A leucine in a loop just beyond the end of a helix lies at the heart of this site, with acidic residues on either side. It belongs to the target, a TraR/DksA family transcriptional regulator from Shewanella, and the binder is a helical miniprotein of 72 residues. All structures here are modelled, and every effect on binding is calculated rather than measured.

Target: MSTTHIRHELSELEANLRKEIGALPPFLEAIGEHYASLSLAELIDKLAQTPLADHPLFCQLNKLDAAFCQLDLGLYGLCSDCEAEIETERLSQDPTEQRCASCAEHYQHEHRHELRLTH

Starting binder: SLREEMVLLVVAAVEREFIEKAPPEERERKIAEFERMTLALAERALRWFDRLSPEAQRKTIERLRRMYGGAQ

The predicted pose of the binder on its target:
């Protein structure tokens, strides 16, 4: 898959994530009505200063920003924690995936109580 | 420092990924924009890099060295 193809896919994901976050009532109170003009980096910086910094969609925005950066550096598709390529199926399910299956399992195990919010 | 090395590796990445790999008809324009592209990517890359754990930072630098900094 070409870098142009991947960049278009990430841009579509960005538009979707902005819609989802923009539908959150606390978002409008925290950011105001001019969020559409913010760059991704500016949006992340503003949200980091609000209670939404703990929201799962904010985590997804950070993964998206990382994916764009990795694409520009020639690192897209490489696990952040090891030297392995991230499995193709994992990237097809989430094009912003940062960890291979093995490292994702280790991270989840090491941060188990942080992920234990539901059954 | 690792942050200083990260900036140097960004310069190398811009040369490789955006100038050398560009179609010939786009290459002259991208060379003219080199400084702007490098500064923009460096700012973004440092923001991303600073969020990594110290071990991930070290591995990232080692990976970028292999890609851009080691072989001539």
């Amino acid at each position: 898959m070409s870098t142009t193809h991947i960049r278009h896919e990430l841009s579509e994901l960005e538009a979707n994530l902005r819609k989802e976050i923009g539908a959150l009532p606390p978002f409008l109170e925290a950011i105001g009505e001019h969020y559409a003009s913010l760059s991704l980096a500016e949006l992340i910086d503003k949200l980091a200063q609000t209670p939404l910094a703990d929201h799962p969609l904010f985590c997804q925005l950070n993964k998206l920003d990382a994916a764009f950066c990795q694409l520009d550096l020639g690192l897209y598709g490489l696990c952040s924690d090891c030297e392995a390529e991230i499995e193709t199926e994992r990237l097809s399910q989430d094009p912003t995936e940062q960890r291979c299956a093995s490292c994702a399992e280790h991270y989840q195990h090491e941060h188990r109580h942080e992920l234990r919010l539901t059954h | 420092s690792l942050r200083e090395e990260m900036v140097l590796l960004v310069v190398a990445a811009v040369e490789r990924e955006f100038i050398e790999k560009a179609p010939p008809e786009e290459r002259e324009r991208k060379i003219a924009e080199f400084e702007r592209m490098t500064l923009a990517l460096a700012e973004r890359a440092l923001r991303w890099f600073d969020r990594l754990s110290p071990e991930a930072q070290r591995k990232t630098i080692e990976r970028l060295r292999r890609m851009y900094g080691g072989a001539q």

The central leucine is target L75, initially surrounded by binder W48, R63, L64 and M67. The binder's second helix runs along the helical part of the site, where R44 pairs with target D65 and D72, and R47 with target D45. Its third helix covers the target loop from G74 to E83. Each variant changes the baseline, the best binder so far, and replaces it only if predicted to improve on it.

Y68M, in the third helix, is disfavored by the calculation. The tyrosine hydrogen-bonds to the backbone of target L73, whereas methionine has no hydroxyl and finds no lasting partner. Binder R47 gains contact with target A41, but W48 slips off target L75. The tyrosine may help hold this edge of the interface in place.

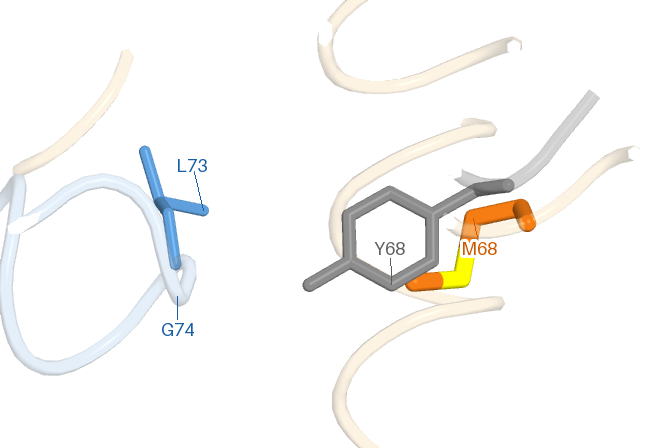
Y68M beside target L73 and G74, with the old side chain in gray, the new one in orange and target residues in blue. Dashes in these pictures mark polar contacts in a single prediction; the discussion ignores those that don't recur across predictions.

With R66A, predicted affinity decreases. Alanine cannot replace this third-helix arginine's salt bridge to target E83, and binder R63 also loses its hydrogen bond to the backbone of target C82. The combined loss may loosen the hold on the loop.

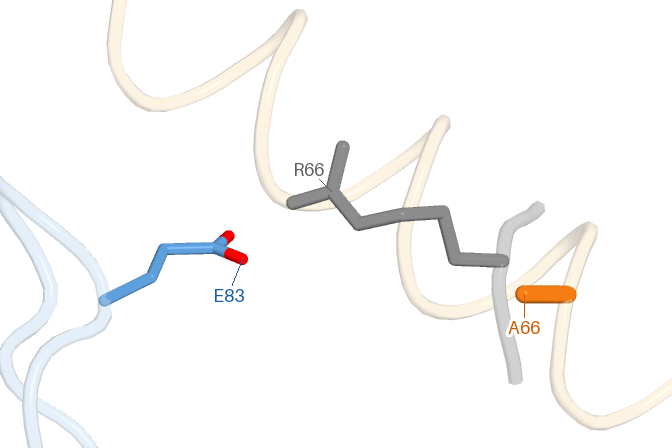
R66A near target E83.

L41Y, in the second helix, is predicted to be deleterious. Leucine rests against target D72 and L73, but the bulkier, more polar tyrosine keeps neither contact. Nearby, binder R44 trades its salt bridge to target D72 for contact with target C69, and W48 leaves target L75, suggesting that the ring disturbs the local fit.

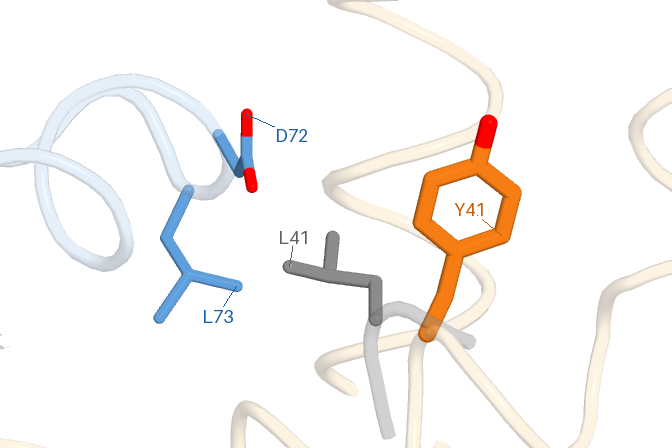
L41Y with target D72 and L73.

M67K is predicted to be neutral, so the baseline stays. Methionine, in the third helix, lies against target G74 and L75. Lysine keeps the G74 contact and adds a hydrogen bond to its backbone, perhaps offsetting the loss of contact with target L75 both here and at binder W48.

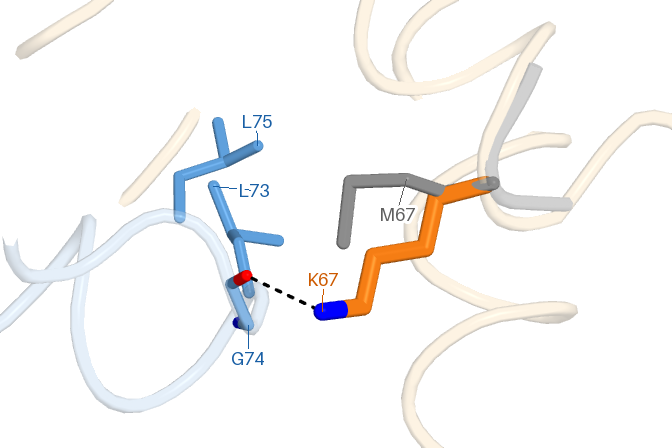
M67K with target L73, G74 and L75.

For A45V+L64F, predicted affinity decreases sharply. In the baseline, second-helix A45 only grazes target C69 and L73, while third-helix L64 sits against target L75. The variant cannot be placed reliably on the target. Both side chains grow, so crowding is plausible, but neither change can be singled out.

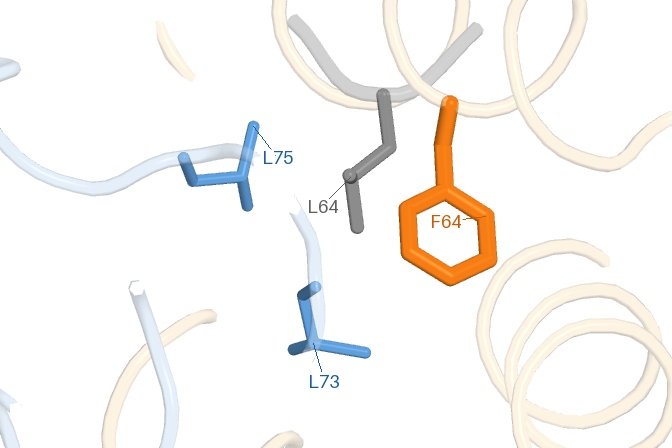
L64F with target L73 and L75.

The calculation disfavors F18N+M67D. Asparagine gives up the contact that first-helix F18 makes with target D72, and the short aspartate merely brushes target G74. Binder R63 and R66 also lose their polar links to the target loop. Reduced nonpolar surface and added negative charge near an acidic site could both contribute.

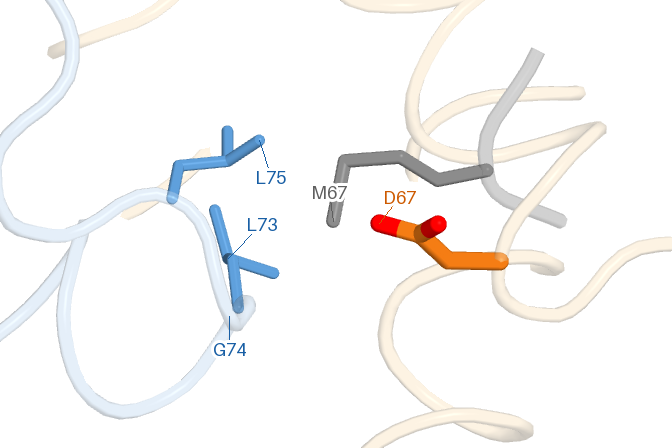
M67D with target L73, G74 and L75.

L41F+R63H is predicted to be strongly deleterious. Phenylalanine touches target D72 but no longer L73. Histidine stays against target L75 and L78, yet lacks the arginine's hydrogen bonds to the backbone of target C79 and C82. Its shorter reach may matter, though the changes are not separated here.

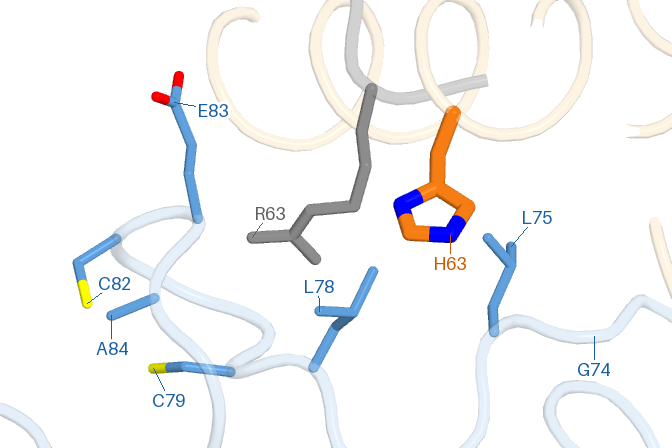
R63H with the target loop, including L75, L78, C79 and C82.

Predicted affinity decreases with L41F+R44K. This time phenylalanine keeps the leucine's contacts with target D72 and L73. Lysine, also in the second helix, retains the salt bridge to target D72 and lies along target F68 and C69, but loses target D65. Either that loss or the ring's bulk could be responsible.

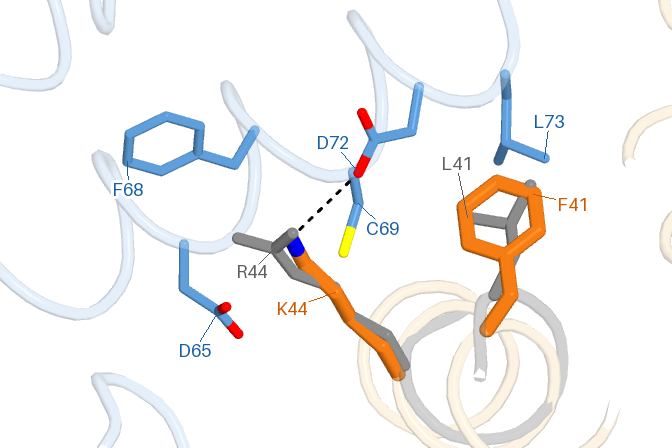
R44K and L41F with target D65, F68, C69, D72 and L73.

R63Q+R66Y leaves predicted affinity about the same and is not kept. Glutamine preserves contact with target L75 and L78 without the backbone hydrogen bonds, and tyrosine makes no persistent contact in place of the salt bridge to target E83. The contacts do not explain why these losses are tolerated, but the R66 salt bridge is evidently not always needed.

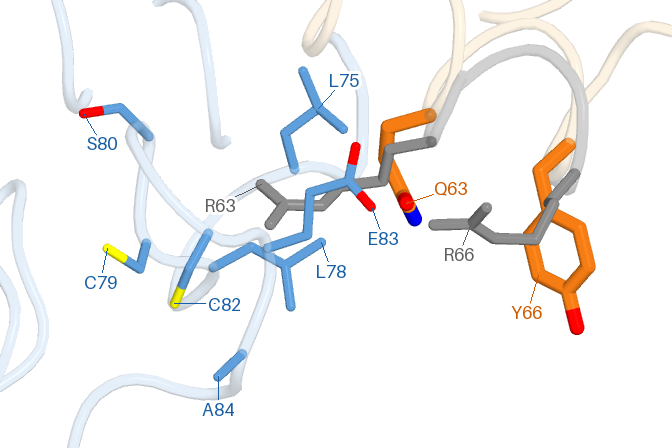
R63Q and R66Y with the target loop, including L75, L78 and E83.

R63Y is strongly disfavored by the calculation. The arginine lies across target L75 and L78 and reaches the loop backbone, whereas the tyrosine variant yields no dependable binding arrangement. A broad, rigid ring probably suits this space less well than a slender, flexible chain.

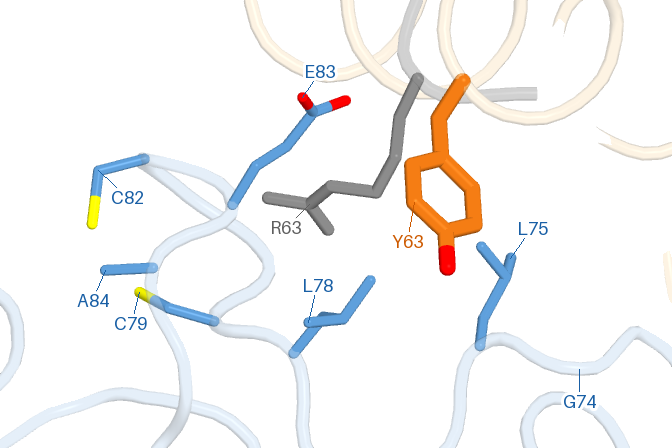
R63Y with the target loop, including L75, L78, C79 and C82.

E17D, in the first helix, is predicted to be deleterious. Both acids only skim target D72. Farther away, binder R63 loses its hydrogen bonds to the loop backbone and R66 its salt bridge to target E83. Aspartate is a poorer helix former, but the local contacts do not account for this distant effect.

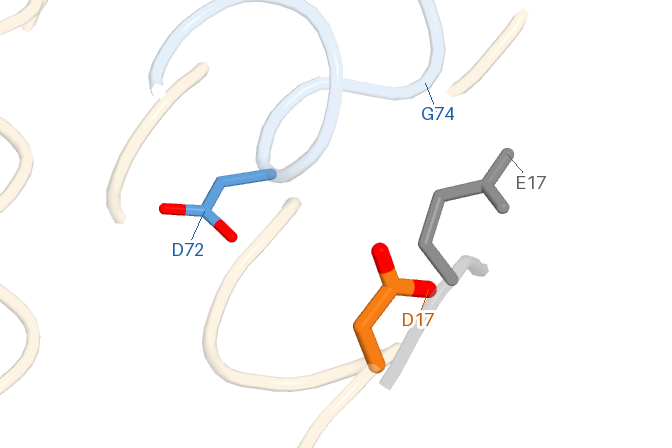
E17D near target D72 and G74.

With V11A+K59R, predicted affinity increases, and this variant becomes the baseline. First-helix position 11 has no stable target contact before or after. In the third helix, arginine keeps the lysine's hydrogen bond to the backbone of target D81, adds contact with target C82 and E83, and takes over the E83 salt bridge from binder R66. Binder R47 also gains a salt bridge to target D65, and R44 touches target C69. The arginine's longer reach is the likelier cause, though a contribution from V11A cannot be excluded.

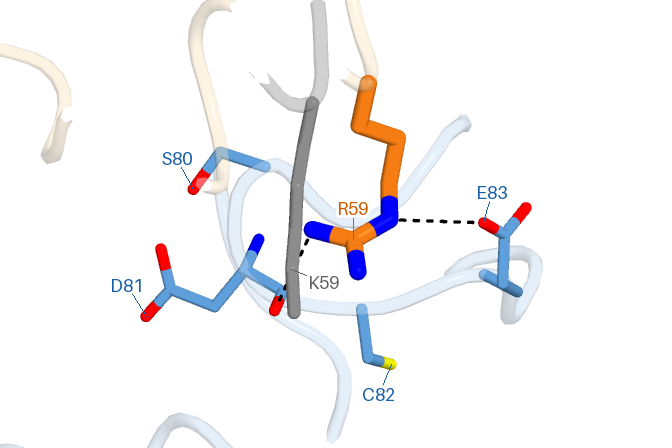
K59R with target S80, D81, C82 and E83.

On this baseline, R63Q is disfavored by the calculation. Glutamine makes only glancing contact with target L75 and L78 and loses the backbone hydrogen bonds. The salt bridge to target E83 reverts from binder R59 to R66. Glutamine lay more fully against those leucines in the neutral R63Q+R66Y variant, so its cost seems to depend on its neighbors.

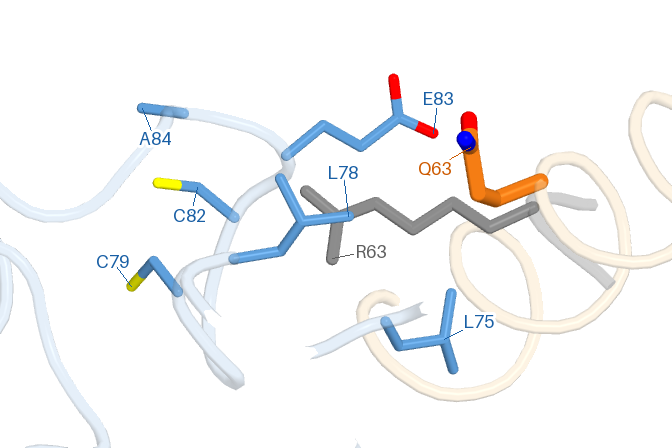
R63Q with the target loop, including L75, L78, C79 and C82.

E17D+R59S lowers predicted affinity. Serine still touches target E83 but gives up the salt bridge, the contact with target C82 and the hydrogen bond to target D81. Aspartate drifts clear of target D72, and binder R63 again loses its backbone hydrogen bonds. Since E17D was disfavored alone, the serine's share is uncertain.

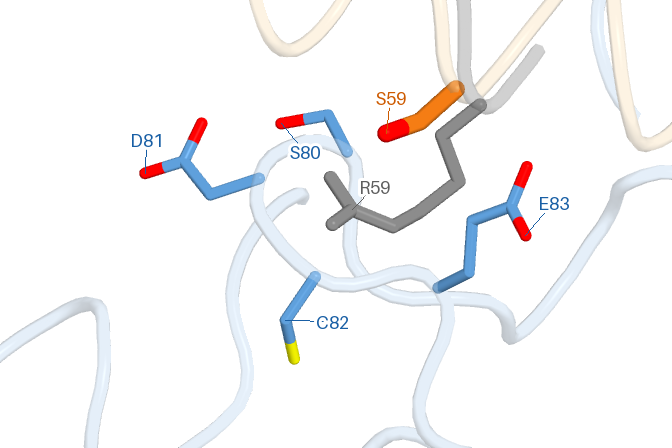
R59S with target S80, D81, C82 and E83.

R63Y, now alongside R59, again brings a large decrease in predicted affinity. Here the ring does settle against target L75 and L78, but the backbone hydrogen bonds are gone, as is the salt bridge from binder R59 to target E83. Covering the leucines appears insufficient when the side chain is this bulky.

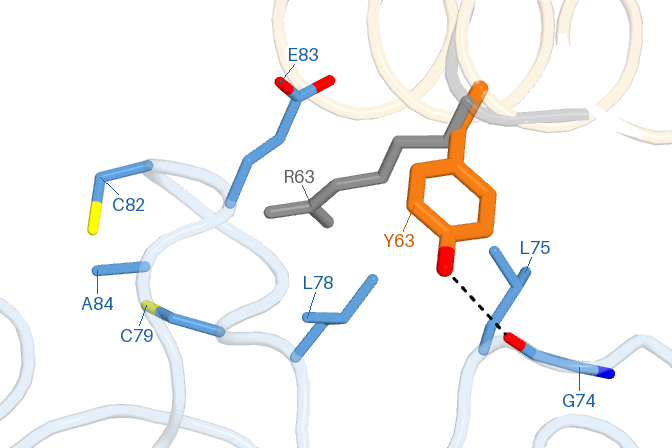
R63Y with the target loop, including L75, L78, C82 and E83.

The calculation strongly disfavors L41Y+R59H. Tyrosine touches target D72, as leucine does in this baseline. Histidine hydrogen-bonds to target E83 in place of the salt bridge and loses target D81 and C82. Binder W48 gains contact with target L73, while R47 parts from target D65. L41Y was already unfavorable alone, and a shorter, mostly uncharged residue at 59 may add to the cost.

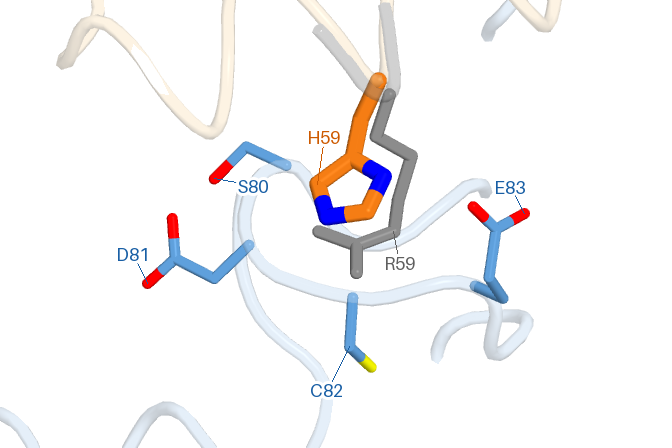
R59H with target S80, D81, C82 and E83.

L64A is predicted to be highly deleterious. Alanine is too short to reach target L75, and binder R59 loses its salt bridge to target E83. Together with the earlier phenylalanine variant, this suggests that the spot calls for a nonpolar side chain of about leucine's size.

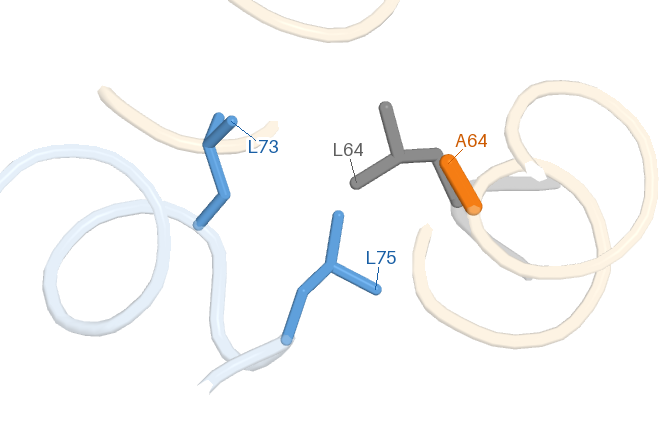
L64A with target L73 and L75.

R44S is favored by the calculation and is carried forward. Serine replaces the salt bridge to target D65 with a hydrogen bond and stays against target C69. At the loop, the E83 salt bridge passes from binder R59 to R63, while R59 loses target C82 and R63 its hydrogen bond to target C79. With binder R47 already pairing with target D65, a compact polar residue may fit more comfortably than another arginine.

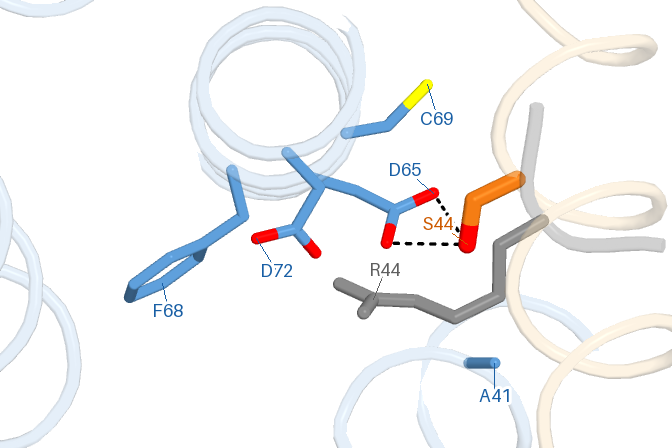
R44S with target A41, D65, F68, C69 and D72.

The best design overall carries V11A+K59R+R44S. Its modelled interface is confident, and its predicted affinity is far higher than that of the starting binder.

Final binder: SLREEMVLLVAAAVEREFIEKAPPEERERKIAEFERMTLALAESALRWFDRLSPEAQRRTIERLRRMYGGAQ

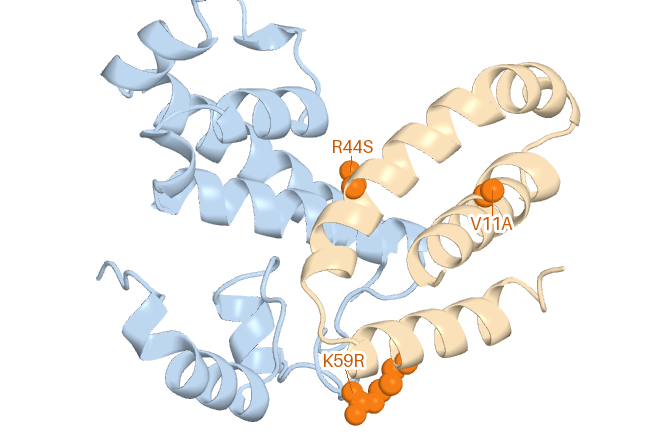
The final complex, with the target in pale blue, the binder in pale orange and the changed side chains as orange spheres.

For this target, the predictions favor a close nonpolar fit around its L73 and L75. On the binder, that means leucines at 41 and 64 and tyrosine at 68 to hydrogen-bond to the target backbone. W48, never varied, spans target A66, C69, Q70 and L75. Position 67 accepts methionine or lysine.

Around this core, the predictions favor long, positively charged binder side chains: R59 and R63 for the target loop from L75 to E83, and the unvaried R47 for target D45 and D65. More positive charge is not always better, since serine is preferred to arginine at 44 in the improved baseline.

The changes to avoid are aromatic rings at binder positions 41 and 63, alanine at 64 or 66, methionine at 68 and aspartate at 17. Phenylalanine at 64, asparagine at 18, aspartate at 67, and serine or histidine at 59 are also suspect, although each was disfavored only in combination with another change.